# Shaping a minibinder around a RelE/ParE toxin

The starting design was an 89-residue minibinder, modeled wrapped around a type II toxin-antitoxin system RelE/ParE family toxin from Actinomycetota. Nothing here was made or tested: structures and binding effects alike are predictions.

Target: MQTFISVKYEVKFTGGALRDLDALPSAIAWAVLAFCDGPLAENSKRVGKALRNQLNGLHSARRGESRIIYRVDETVVTVDVVRIRHRAQAYQGKA

Starting design: SEISFYTILELFRMGILEPKGPPVPSEEEKKLLKKRKLAGEGTEAREAVERAIIKLRMKEAAKYFEEEEEEEEEEDEEEILRILLGLDQ

The binder's N-terminal loop paired backbone to backbone with the target strand carrying V11 and F13. Its helices 1 and 3 covered a largely hydrophobic patch around the target's W30, A31 and L33. An acidic loop and helix 4 then ran past the target's R62, R67, L51 and L55. Each step below changed the binder and was compared with the running best.

## The N-terminal loop and helix 3

Quick pass on S4A: it seemed to help predicted binding. The binder's serine had only grazed the target's V11 and K12, and alanine brushed those and E10 just as lightly. Nearby, binder E2 gained packing on target F13 and T14, so the benefit may have come from how the loop settled. S4A was carried forward.

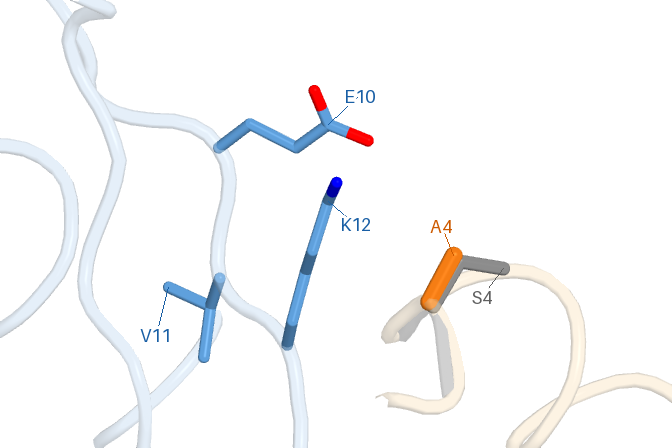
S4A beside target E10, V11 and K12, with the old side chain gray, the new one orange and target residues blue. These views use one predicted model apiece and draw its polar contacts as dashes; the text goes by what most predictions agree on, which may be fewer bonds.

The Y64E variant, set against the running best, was predicted to be a far weaker binder. The tyrosine, in helix 3, had rested on the target's A27; with glutamate, no reliable pose emerged. A charge probably suited this nonpolar spot poorly, and the change was dropped.

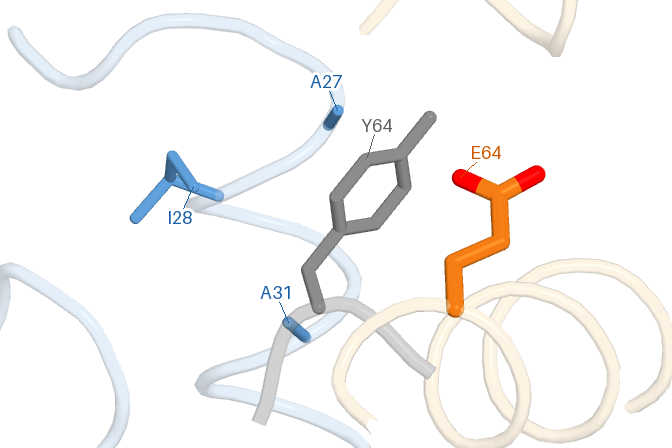
Y64E laid onto the earlier pose, with target A27, I28 and A31.

Introducing F65M and E77Q together gave much looser predicted binding. Binder F65 had nestled among target I28, A31, V32 and F35, while E77, in helix 4, had hydrogen-bonded to target N53 and the backbone of R52. The variant could not be placed with confidence, and neither change could be blamed separately. The pair was discarded.

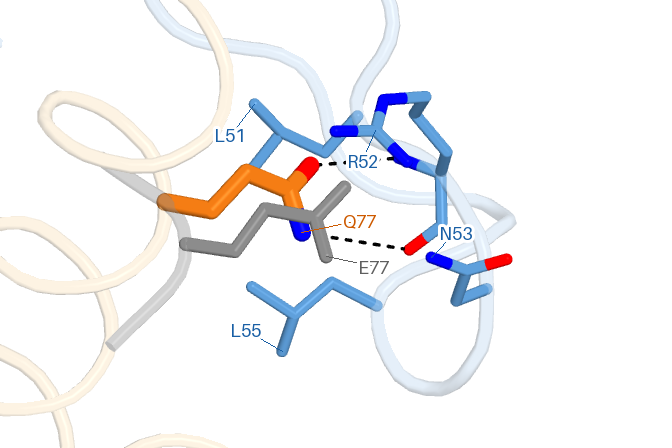
E77Q with target L51, R52, N53 and L55.

## Helix 4 and the target's hydrophobic patch

Introduced into the binder, E79W gave a predicted affinity that was badly compromised. The glutamate, in helix 4, had formed a salt bridge with the target's R67. Tryptophan lay against R67, R85, H86 and R87 instead. Among so many arginines, extra packing apparently could not replace a negative charge, so E79 stayed.

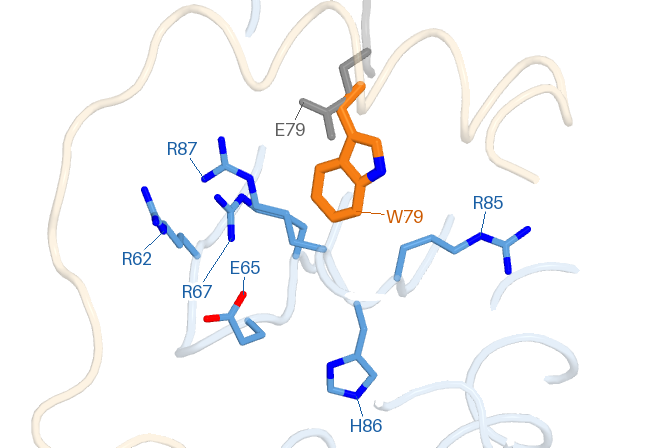
E79W with target R67, R85, H86 and R87.

When P19N and R57I were modeled, the complex was strongly destabilized. The binder's loop proline had sat against target S26, A29 and W30, whereas asparagine found no lasting partner. Isoleucine 57 still touched W30, as arginine had, but the pose shifted. Losing the rigid proline was a plausible, unproven cause. Neither change was kept.

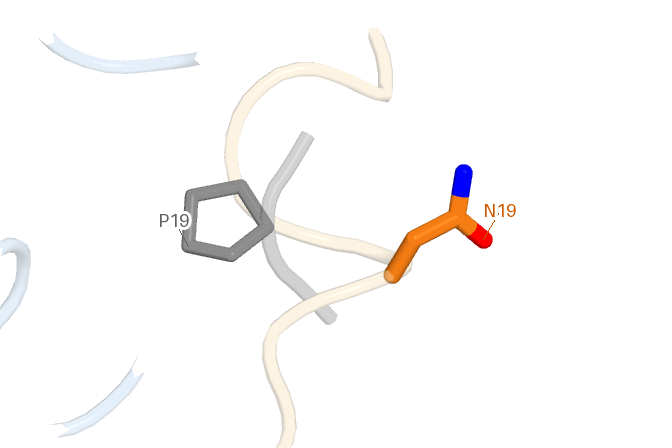
P19N, with the old binder laid onto the new pose and no target residue close enough to draw.

Relative to the running best, M58I, I80Y and D88Y greatly weakened the predicted association. The binder adopted a different pose. Position 58 kept target W30 and A34 but traded L33 for D37. Tyrosine 80 left the target's L51 and L55 for R67 and A90, and tyrosine 88 lost the aspartate's salt bridge to R85. Any of these could have mattered, and all were dropped.

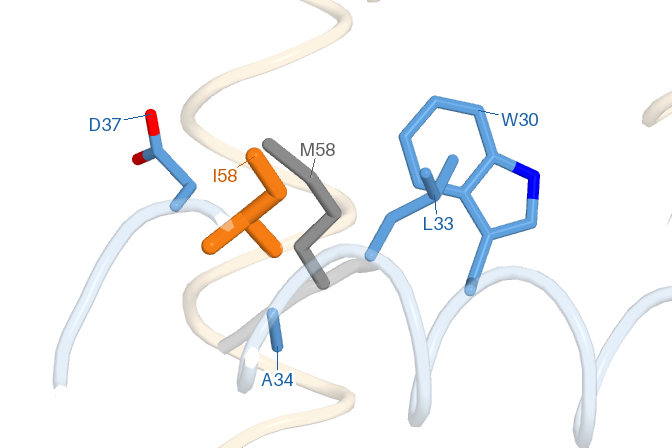
M58I with target W30, L33, A34 and D37.

A quick pass on A61Q with F65W suggested severe harm to predicted binding. Binder A61 had fitted against target W30 and A31, with F65 on the same face of helix 3. Enlarging both may have crowded the target helix, though no trustworthy pose was available to show it. The running best stood.

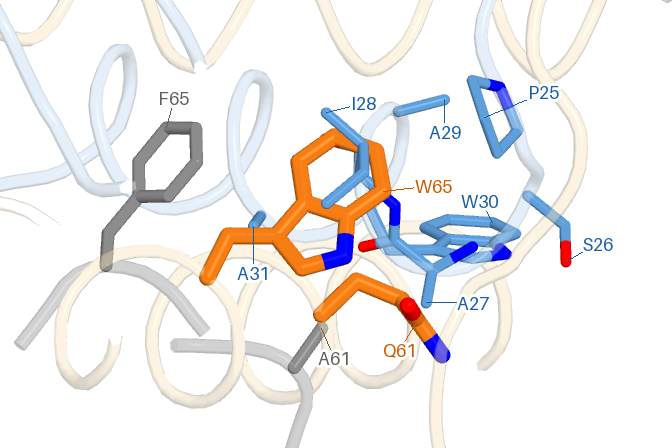
F65W and A61Q laid onto the earlier pose, with target A27, I28, W30 and A31.

## The strand pairing and the connecting loops

The F5I variant was predicted to bind about as well as the running best. Isoleucine preserved the backbone hydrogen bonding to target V11 and the packing on V11, L33, C36 and D37, and it also reached F13. An aromatic ring seemed unnecessary in this hydrophobic spot. With no clear gain, the change was not adopted.

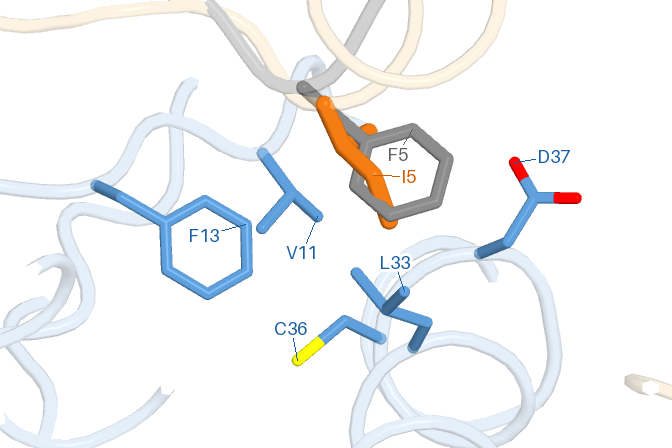
F5I with target V11, F13, L33, C36 and D37.

With F65M and E66G introduced, the model showed tighter binding. Methionine covered target A31, A34 and F35, a smaller footprint than phenylalanine's. Glycine 66 made a backbone hydrogen bond to target R63, where glutamate had made no persistent contact. The pose shifted, and the binder's F5 and Y6 now paired with the backbone of target F13.

Glycine's flexibility may have let the chain turn more easily after helix 3, but neither change was isolated. Both were carried forward, showing that F65M was tolerable with a partner other than E77Q.

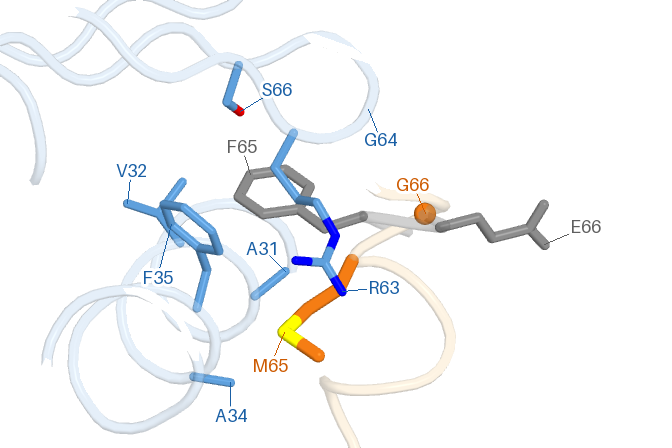
F65M and E66G with target A31, A34, F35 and R63.

P22M gave the binder a predicted affinity that was sharply reduced. Neither residue at this loop position held on to the target, yet the pose moved and binder Y6 lost its pairing with target F13. The proline may have shaped the loop, but the local contacts did not explain the result. P22 was retained.

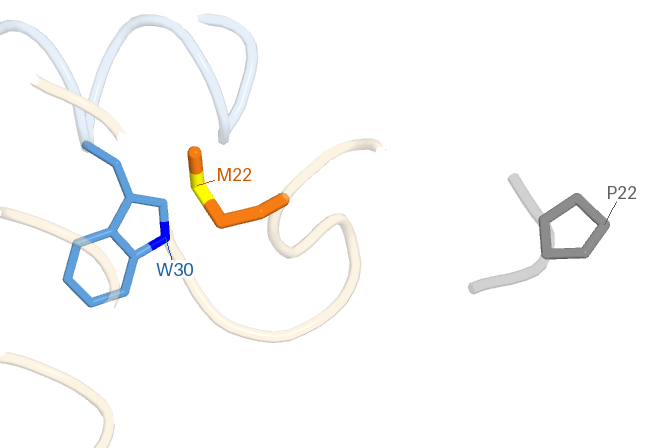
P22M near target W30, with the old binder laid onto the new pose.

When G21E and E77Q were modeled, the complex was heavily destabilized. No dependable pose was found. Binder G21 had lacked a regular target partner, while E77 had leaned on target L55. This second loss involving E77Q cast suspicion on removing that charge, although replacing a flexible loop glycine could also have been costly. Both were set aside.

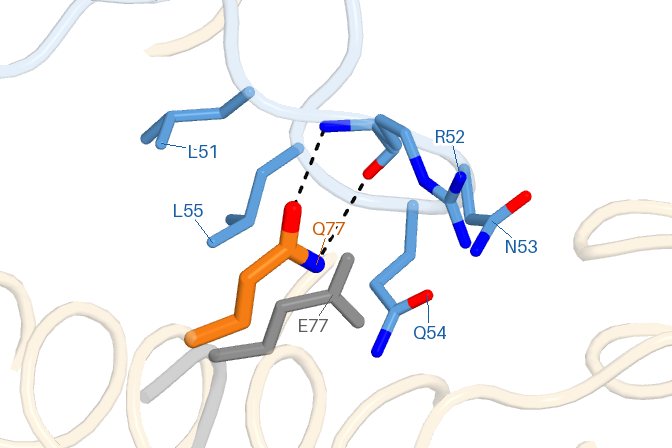
E77Q with target R52, N53, Q54 and L55.

Compared with the running best, F5I, V24N and E70Y strengthened the predicted association. Isoleucine 5 kept the backbone pairing with target F13, position 24 stayed out of steady contact, and tyrosine 70 gave up the glutamate's packing on target R62. Elsewhere, binder M65 reached target R63, and binder E67 paired with the backbone of target G64. The changed side chains offered no obvious explanation, and none could be credited alone. All three were carried forward.

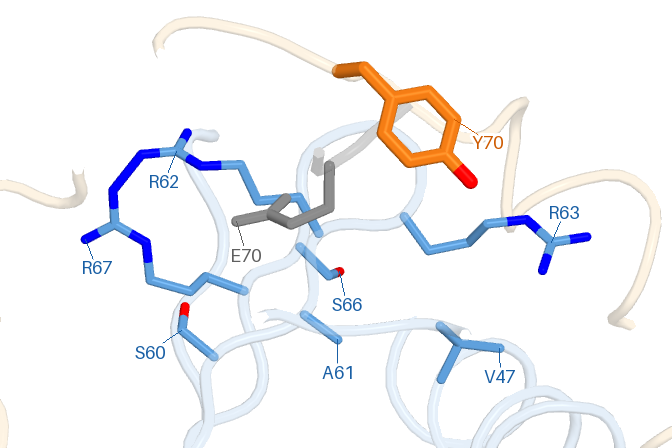
E70Y with target V47, R62, R63 and R67.

## The target's helical face and its edges

Quick pass on L11F, P19A and I54T: together they seemed to hurt predicted binding badly. The binder's L11, in helix 1, had lain against target F13 and L18, and P19 against S26; neither replacement held those contacts. Threonine 54 still met target W30. Lost packing was a likely cause, though it could not be pinned on one change, and the set was dropped.

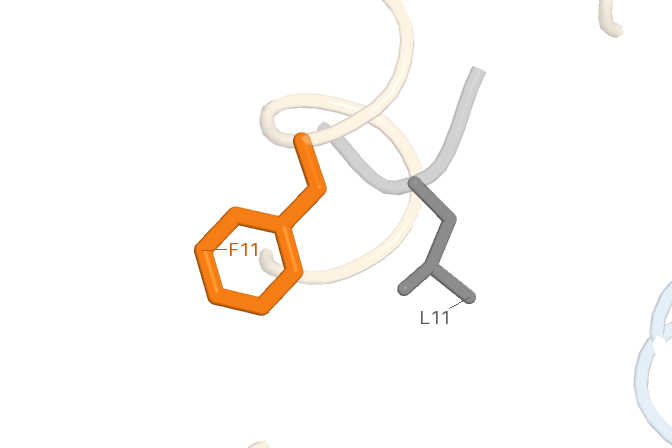
L11F, with the old binder laid onto the new pose and no target residue within drawing range.

The variant with Y6R and I83Q was a far weaker binder in the model. Binder Y6 had paired with the backbone of target F13 and packed along F13, T14, G15 and L18. Arginine made a salt bridge to target E10 instead, and the loop slid back toward its starting alignment. In helix 4, glutamine 83 kept target R85 but lost the packing and backbone hydrogen bond to R83. Both ends of the interface were disturbed, and neither change was kept.

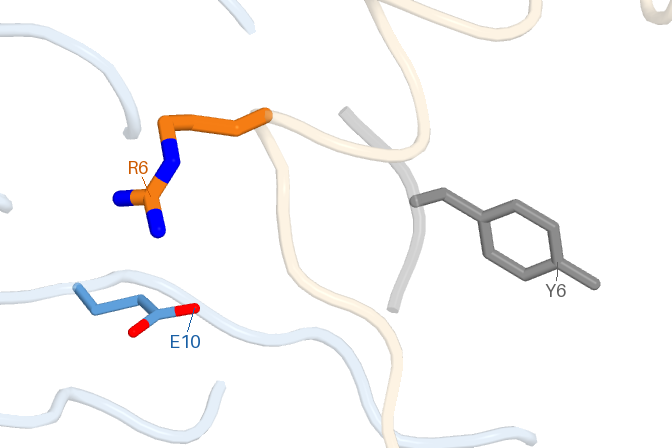
Y6R with target E10, the old binder laid onto the new pose.

Introducing A61E led to far looser predicted binding. The alanine had sat snugly on target W30 and A31, and the variant yielded no credible pose. Alongside the earlier variant containing A61Q, this suggested that the site had little room for a long polar side chain. A61 stayed.

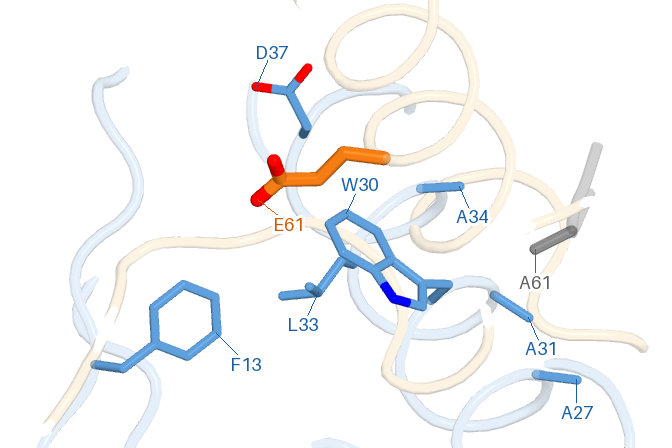
A61E laid onto the earlier pose, with target W30, A31, L33 and A34.

Introduced together, E2H and R57H left the predicted affinity severely compromised. Binder E2 had hydrogen-bonded to the backbone of target G15 and G16 and formed a salt bridge with R19, which histidine would be unlikely to reproduce. Binder R57 had lain against target W30. Without a convincing pose, their effects could not be separated, and both changes were discarded.

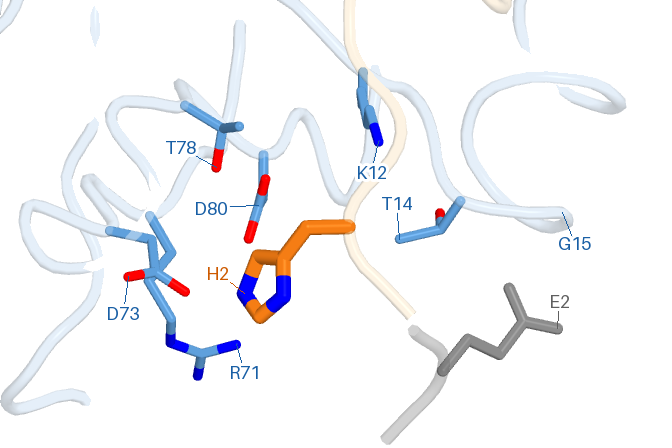
E2H laid onto the earlier pose, with target K12, T14 and G15.

Modeling P19W with E77L greatly destabilized the complex. Tryptophan spread over target L21, S26, A29 and W30, where proline had touched only S26. Leucine 77 kept target L55 but lost the hydrogen bond to N53. The pose shifted, pulling binder E2 away from target G15 and G16. The added packing apparently did not offset the losses, and the pair was dropped.

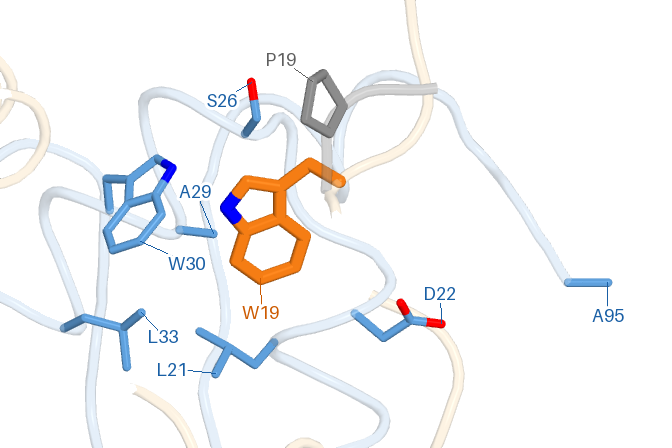
P19W with target L21, S26, A29 and W30.

Relative to the running best, E67D left the predicted association essentially unaltered. The binder's loop glutamate had paired with the backbone of target G64, while aspartate only skimmed R63 and G64. That hydrogen bond therefore seemed dispensable, at least with the charge preserved. The change was not adopted.

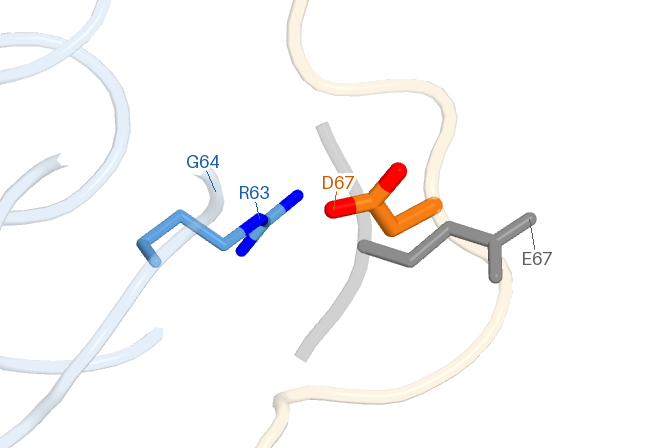
E67D with target R63 and G64.

## What this target wants

The best design overall carried S4A, F5I, V24N, F65M, E66G and E70Y. It had a confidently modeled interface and was predicted to bind far better than the start.

Final design: SEIAIYTILELFRMGILEPKGPPNPSEEEKKLLKKRKLAGEGTEAREAVERAIIKLRMKEAAKYMGEEEYEEEEEDEEEILRILLGLDQ

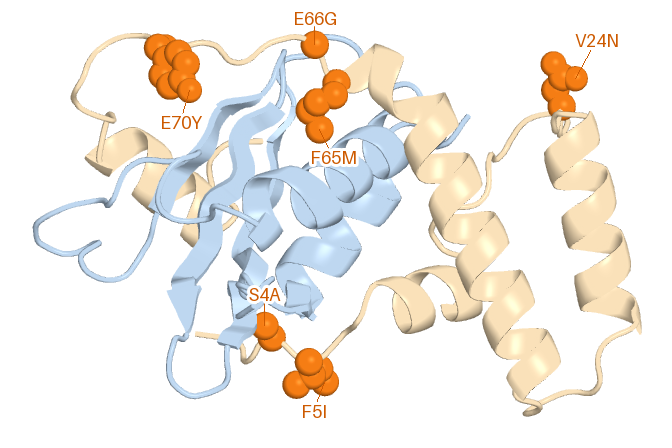
The final complex, with the target pale blue, the binder pale orange and side chains that differ from the start as orange spheres.

The predictions favor a binder whose N-terminal loop pairs with the backbone of target F13 through positions 5 and 6. The best design used a hydrophobic residue at 5 and tyrosine at 6, supported by alanine at 4, L11 against target L18, and an acidic E2 near target R19.

Over the target's W30 patch, they favor nonpolar packing from binder I54 and M58, a small residue at 61 and tyrosine at 64. Methionine at 65 did well when paired with glycine at 66. On the target's basic face, they favor acidic side chains, most clearly binder E79 opposite R67. Binder E75, E77 and D88 added polar contacts there, while I80 and L84 covered the target's leucines and I69.

The clearest things to avoid are glutamate at binder 61 or 64, tryptophan at 79 and methionine in place of P22. Every variant replacing P19 or E77 also fared much worse, though always in company with other changes.